Student: The target is the archaeal ribonuclease VapC: MIIIDTDILIEIFDKKSEKGAEALKRVLESGEDISITAINLHEILYGLQKYAKPVMEVLRLPVLSYTKRDASLSAKIELEAESRGLPIRRTDAMIASIAINNGASLYTLDIKHFKPLEALGLKLFP

The starting nanobody, numbered sequentially, is: EVQLVESGGGVVQPGGSLRLSCAASGFTISDNYMYWYRQAAGIERELIASIFSDDNINYVDSVKGRFTISRDNSENTMYLQMNSLRAEDTGLYYCTALHLSVDPNTFRVSEYWGQGTLVTVSS

Folding the sequences together gives this model.
């Protein structure tokens, strides 16, 4: 299973860009199922609605919840990253925890912030 | 359930025009990444044009200025207007889509292909 991060969702659903088309082709070639997290859903809906853009395509995507188990792991990830001086946002830790707990790979353009989290069990989709 | 059906192919003389249609069912063309491909005999399929949005339309160099991709969302149909046709434009023309499945059992990216419509440019 591949979790699609918000920056890629923007390329696919907001911009409808060549980068978005390329991302869809890579996911097609993998043969993997896709999902997003509730965190990604919040972010993409905010961005689309702020500019009065349609949301129906995004609302149809499968969504993984942010559970108690995810929150426990997310807090640990955030503290560990801070102790190592890594630049991480709270939302990145939350997304990473959902990906780890669901055995999913994360597809993101934000390699700088997510790559260090591989040491904590995150898988990045190539 | 998803279907793409091409039509409008035929035999034309060099310099002639044709308009190809791609009627879609089972999904909405404006929500998806749509392409035209062609295949001449003995050659690999070639991407020729794409429409991702009204603001993102692309053509390969060999058809720029001669071919125009468009869509009619009320008819759920994509078009390819082909002008100034040449012998090298002869081939089987396909419409294709990249589609995100919303089926609860198959959350996947899928690629759909029409059956193709034949265009023959000959004197």
């Amino acid at each position: 299973m591949i979790i699609i991060d918000t920056d890629i969702l923007i390329e696919i659903f907001d911009k409808k860009s060549e980068k978005g088309a390329e991302a869809l082709k890579r996911v097609l070639e993998s043969g993997e199922d896709i999902s997003i997290t509730a965190i990604n859903l919040h972010e993409i809906l905010y961005g689309l609605q702020k500019y009065a853009k349609p949301v129906m395509e995004v609302l149809r995507l499968p969504v993984l919840s942010y559970t108690k188990r995810d929150a426990s792991l997310s807090a640990k990830i955030e503290l560990e990253a801070e102790s190592r001086g890594l630049p991480i946002r709270r939302t990145d830790a939350m997304i990473a925890s959902i990906a780890i707990n669901n055995g999913a790979s994360l597809y993101t353009l934000d390699i700088k912030h997510f790559k260090p989290l591989e040491a904590l069990g995150l898988k990045l989709f190539p | 359930e998803v279907q793409l059906v091409e039509s409008g192919g035929g035999v034309v003389q060099p310099g002639g025009s044709l308009r190809l249609s791609c009627a879609a069912s089972g999904f909405t063309i404006s929500d998806n990444y749509m392409y035209w491909y062609r295949q001449a005999a003995g050659i690999e399929r070639e991407l020729i044009a794409s429409i991702f949005s009204d603001d993102n339309i692309n053509y390969v160099d060999s058809v720029k200025g001669r071919f125009t991709i468009s869509r009619d969302n009320s008819e759920n149909t994509m078009y390819l207007q082909m002008n100034s046709l040449r012998a090298e434009d002869t081939g089987l023309y396909y419409c294709t889509a990249l589609h995100l499945s919303v089926d609860p059992n198959t959350f996947r990216v899928s690629e759909y292909w029409g059956q193709g419509t034949l265009v023959t440019v000959s004197s």

All structures and outcomes here are computed predictions, not assay results.

The first variant changes D to K at position 31, V to I at 102, F to L at 107 and R to D at 108. What happens?

Tutor: The original residues touch target E57, R60, I34/P62 and D33, respectively. The edits are predicted to destabilize the complex. Binder I102 gains contacts, but the salt bridge to target D33 and hydrogen bonds to the I34 and I12 backbones disappear, probably outweighing that gain.

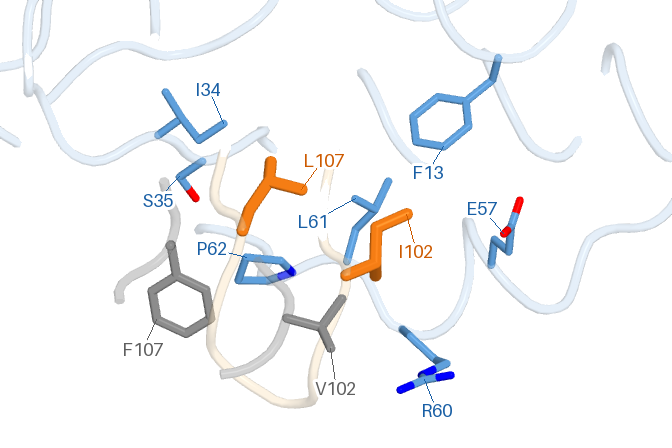
Edits at 107 (F to L) and 102 (V to I) near target I34 and R60, with old side chains gray, new ones orange and target residues blue. Here and below, any dashes link polar atoms that lie close in one sampled model; a bond that most other predictions lack is treated as absent in the text.

Student: What about Y to Q at position 35, N to W at 56, L to K at 98 and R to M at 108?

Tutor: In the baseline, still the starting design, these meet target K25, K16, L24/K25 and D33. Strong destabilization is predicted, with no reliable pose. Lysine may be repelled by target K25.

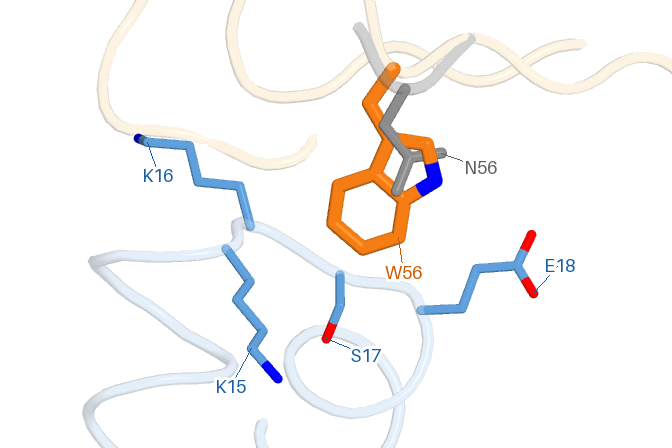
N to W at 56, overlaid on the baseline pose near target K16.

Student: And F to N at position 52, L to E at 98, L to Y at 100 and F to W at 107?

Tutor: These pack against target residues including A21, L24, F13 and I34. The variant is predicted to destabilize the complex greatly. Its placement is uncertain, but polar replacements plausibly spoil hydrophobic packing.

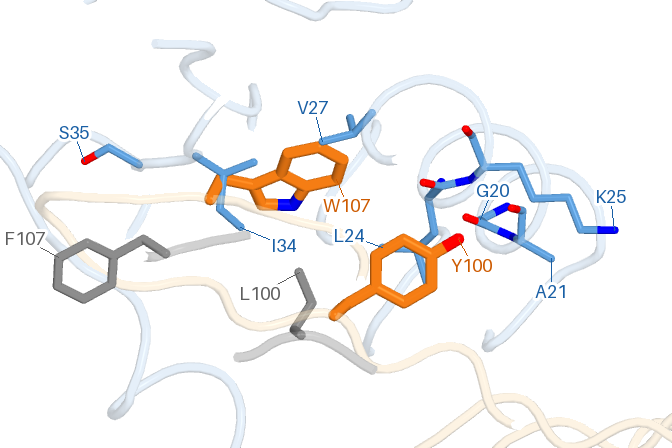
F to W at 107 and L to Y at 100, overlaid on the baseline pose near target L24 and I34.

Student: Y to F at position 33, Y to Q at 35, L to I at 98 and V to S at 102?

Tutor: Binder Y33 hydrogen-bonds to target I12's backbone; the others touch target L24, K25 or R60. The predicted complex is much less stable and has no dependable geometry. Several small losses may add up.

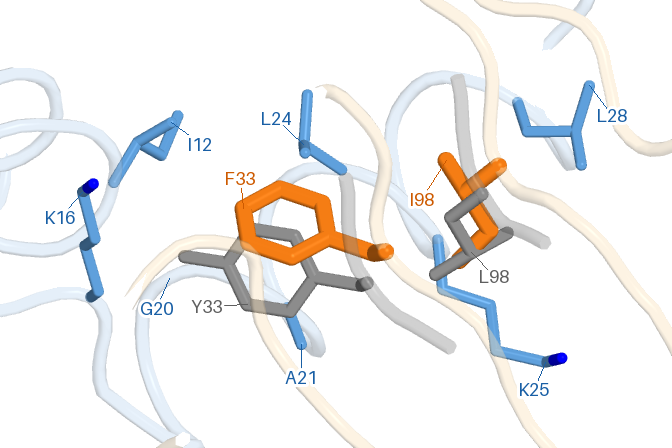
Y to F at 33 and L to I at 98, near target I12 and L24.

Student: Y to T at position 35, L to W at 98 and F to L at 107?

Tutor: The first two share target K25, while binder F107 holds target I34. Marked destabilization is predicted. No clear pose emerges, though tryptophan might crowd the target helix.

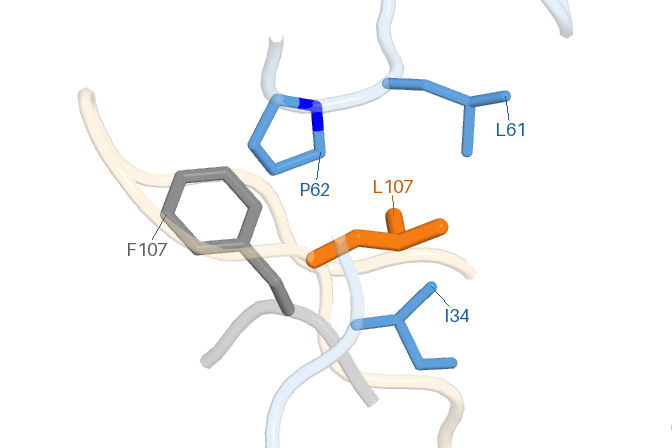
F to L at 107, near target I34, L61 and P62.

Student: How about Y to T at position 33, L to Y at 98 and V to P at 109?

Tutor: All three originals rest against target L24. Replacing them is predicted to destabilize the complex severely, leaving its arrangement unresolved, perhaps because that shared packing breaks down.

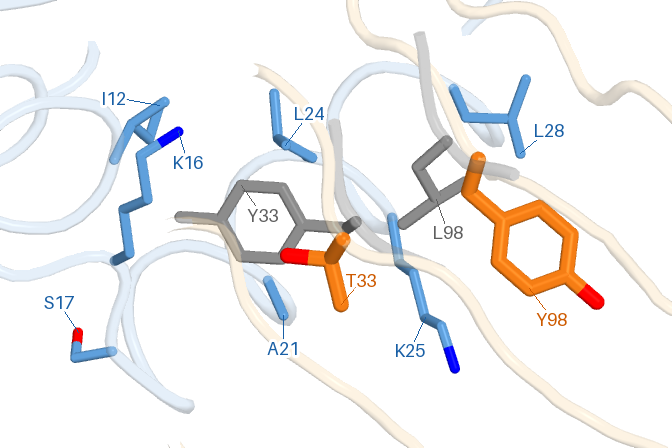
Y to T at 33 and L to Y at 98, overlaid on the baseline pose near target L24.

Student: S to D at position 30, D to L at 31, Y to F at 35 and N to D at 56?

Tutor: Binder S30 and N56 hydrogen-bond to target K16; the others touch target E57 and K25. Predicted stability falls sharply. Without a trustworthy pose, contacts cannot explain why.

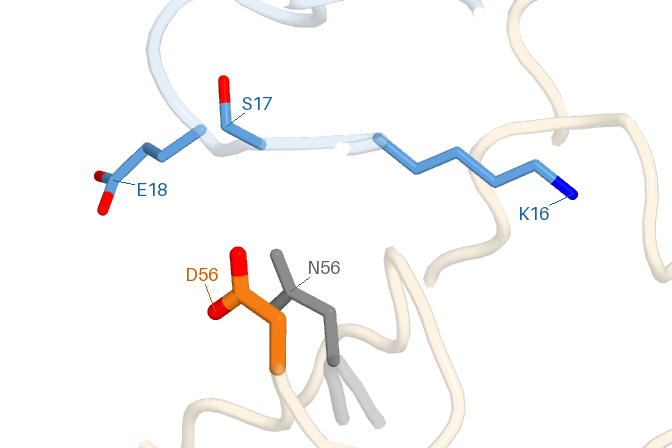
N to D at 56, near target K16, S17 and E18.

Student: S to Y at position 30, Y to M at 33, F to H at 52 and S to N at 53?

Tutor: These line the target around K16 and A21, with binder S53 only grazing it. The edits are predicted to destabilize the complex heavily. Docking is uncertain; altered aromatic packing could be responsible.

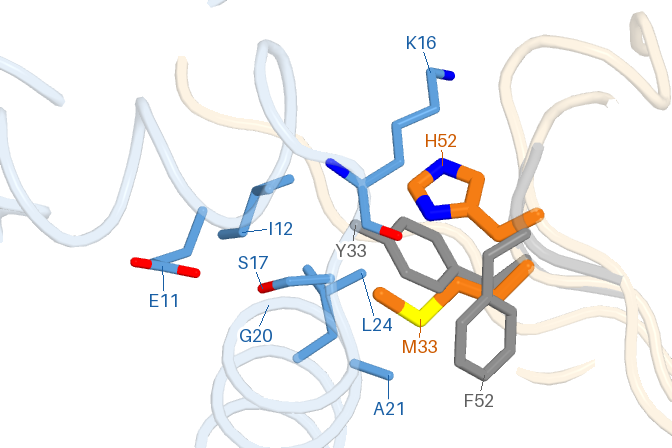
Y to M at 33 and F to H at 52, overlaid on the baseline pose near target K16 and A21.

Student: D to R at position 31, Y to M at 33, L to W at 100 and F to L at 107?

Tutor: Their target partners include E57, I12, F13 and I34, respectively. A large destabilization is predicted, without a settled pose. Tryptophan may be too bulky beside target F13.

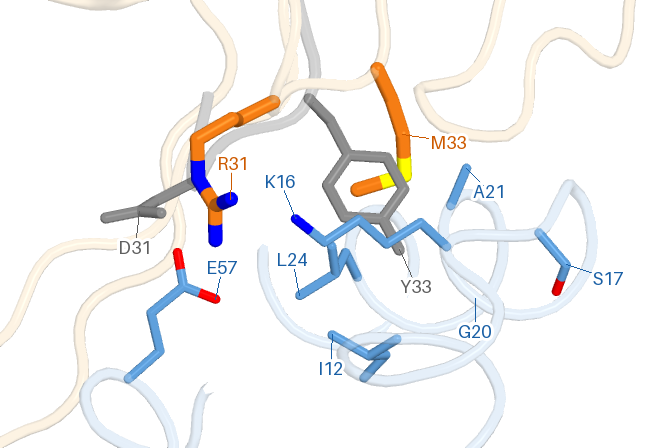
Y to M at 33 and D to R at 31, near target I12 and E57.

Student: What of N to R at position 32, Y to F at 33 and F to V at 107?

Tutor: Binder N32 grazes target K16; the others hydrogen-bond to target I12 and I34. Predicted stability is essentially unchanged, so the baseline stays. Binder R32 forms a salt bridge with target E57, though near positive R60. Binder F33 still packs, and V107 keeps the backbone bond. The bridge may offset losing the tyrosine hydroxyl and some packing elsewhere.

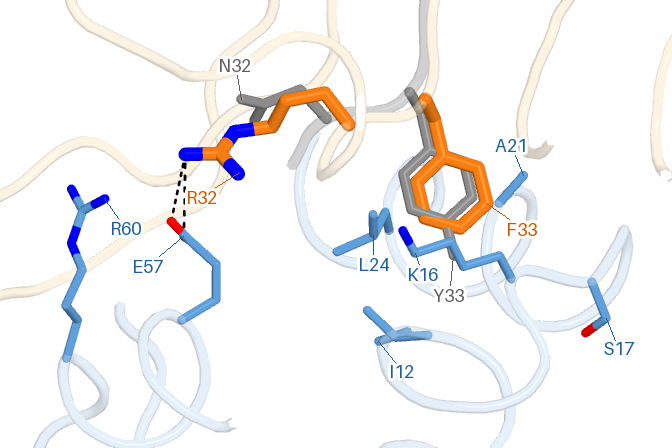
Y to F at 33 and N to R at 32, near target I12, E57 and R60.

Student: D to H at position 31, Y to L at 33, N to Y at 58 and S to W at 110?

Tutor: These contact target E57, I12, E18 and, faintly, L28. The complex is predicted to be far less stable, with no convincing pose. Removing the ring at 33 and the hydrogen-bonding amide at 58 may contribute.

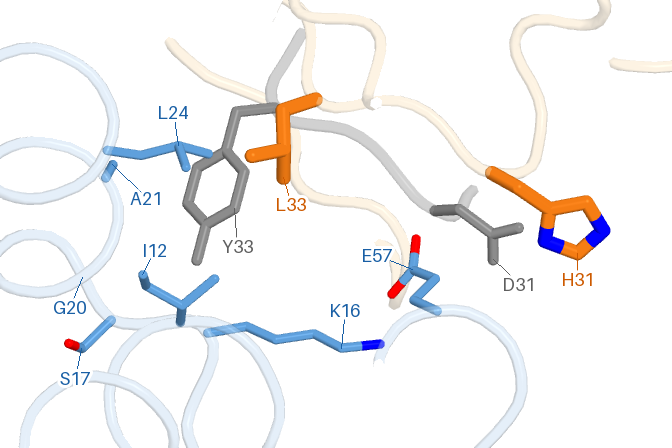
Y to L at 33 and D to H at 31, near target I12 and E57.

Student: V to E at position 102, R to H at 108, V to I at 109 and E to S at 111?

Tutor: These CDR3 residues meet target R60, D33, L24/V27/L28 and L28. The prediction is strong destabilization. The geometry is unreliable, but mostly neutral histidine would replace arginine's salt bridge poorly.

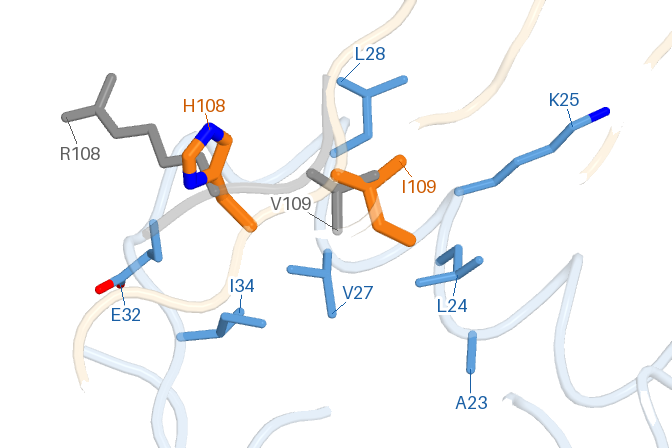
V to I at 109 and R to H at 108, overlaid on the baseline pose near target V27 and I34.

Student: D to E at position 31, D to L at 103 and N to R at 105?

Tutor: Binder D31 sits against the like-charged target E57; the others lack steady contacts. This variant is predicted to stabilize the complex greatly and becomes the baseline. Binder E31 forms a salt bridge with target R60, plausibly through its longer reach. Binder L103 and R105 only brush the target, while T106 gains a hydrogen bond to target D33 and V102 shifts onto target P62. No edit can take sole credit.

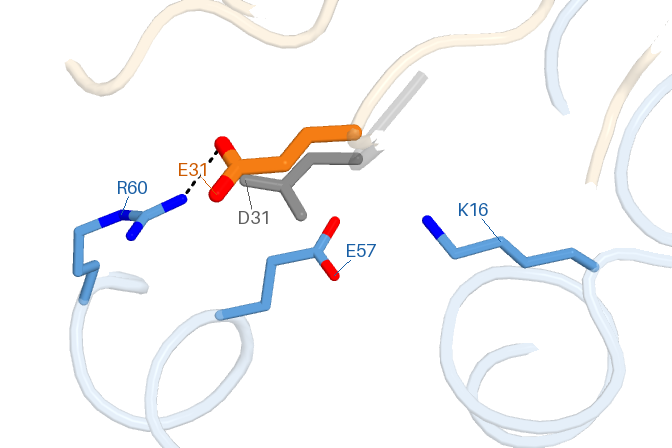
D to E at 31, near target E57 and R60.

Student: T to L at position 28, D to E at 55, L to I at 100 and V to I at 102?

Tutor: The first two make no lasting contact; the others touch target F13/L24 and P62. Together the edits are predicted to stabilize the complex, and all four carry forward. Binder I100 keeps its partners and I102 adds target L61, suggesting fuller hydrophobic packing.

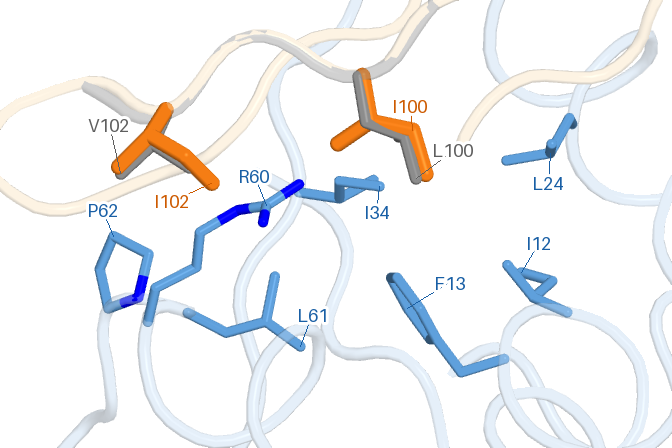
L to I at 100 and V to I at 102, near target F13, L24, L61 and P62.

Student: L to K at position 98, I to R at 102 and T to E at 106?

Tutor: These touch target K25, L61/P62 and D33. Severe destabilization is predicted, with no credible pose. Like-charge repulsion at 98 and 106, and charge on a hydrophobic patch at 102, are plausible causes.

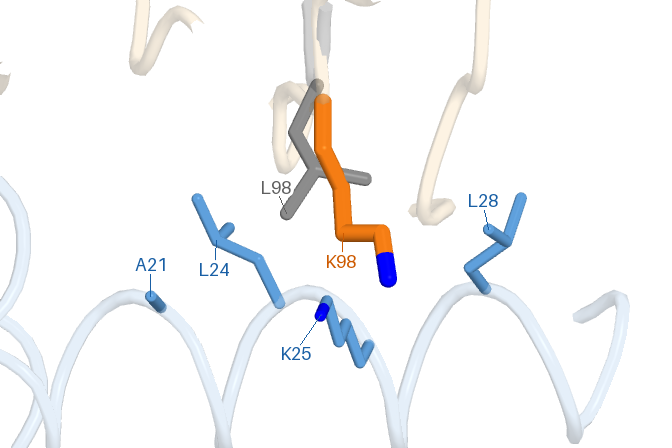
L to K at 98, overlaid on the baseline pose near target K25.

Student: E to D at position 31, L to R at 103, R to V at 105 and T to G at 106?

Tutor: Binder E31 pairs with target R60 and T106 with target D33; the others skim target P62. The variant is predicted to destabilize the complex. Shorter D31 loses the salt bridge and G106 the hydrogen bond, which probably explains the decline.

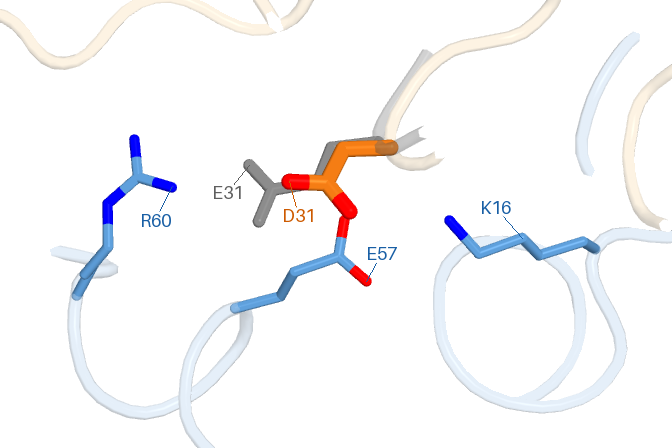
E to D at 31, near target E57 and R60.

Student: Y to R at position 35, F to D at 52, N to R at 58 and T to I at 106?

Tutor: Their target contacts include K25, E18/A21, E18 and D33. Predicted stability drops steeply, and the pose is indeterminate. Binder R35 could repel target K25, and binder D52 target E18.

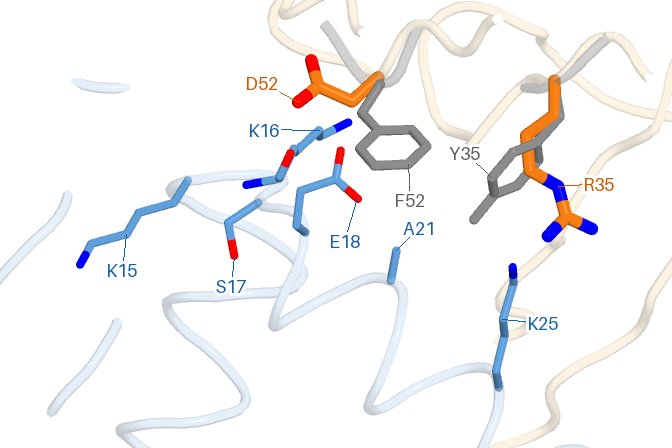
F to D at 52 and Y to R at 35, overlaid on the baseline pose near target E18 and K25.

Student: E to K at position 31, L to I at 98, F to L at 107 and R to D at 108?

Tutor: Binder E31 and R108 form salt bridges with target R60 and D33; the others pack around target K25 and I34. These edits are predicted to destabilize the complex greatly. Binder I98 and L107 still pack, but both bridges vanish and D108 faces target D33, so the charge reversals are the likelier cause.

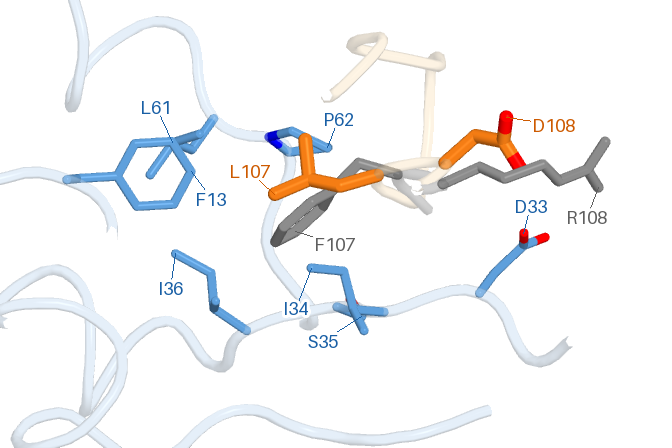
F to L at 107 and R to D at 108, near target D33 and I34.

Student: Which design is best overall?

Tutor: The baseline carrying L28, E31, E55, I100, I102, L103 and R105, predicted to form a far more stable complex than the start: EVQLVESGGGVVQPGGSLRLSCAASGFLISENYMYWYRQAAGIERELIASIFSDENINYVDSVKGRFTISRDNSENTMYLQMNSLRAEDTGLYYCTALHISILPRTFRVSEYWGQGTLVTVSS

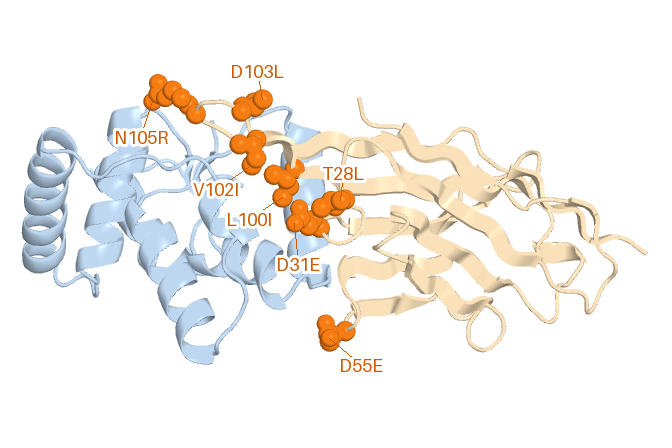
The final complex, target pale blue and binder pale orange, with changed side chains as orange spheres.

Student: What does this target want from a binder?

Tutor: The edits come in groups, so individual preferences are inferences. The predictions favor aromatics at binder 33, 35 and 52 along the target's K16 to K25 stretch, and medium-sized hydrophobic residues at 98, 100 and 109 around target F13 and the L24 helix. Isoleucine at 102 suits target L61 and P62, while 107 supplies hydrophobic packing and a backbone bond to target I34.

Around that core, they favor glutamate at 31 reaching target R60, threonine at 106 and arginine at 108 engaging target D33, and hydrogen-bonding asparagines at 56 and 58. They disfavor reversing either salt bridge, removing the ring at 33, larger aromatics at 98 or 100, and charges at 52, 98 or 102.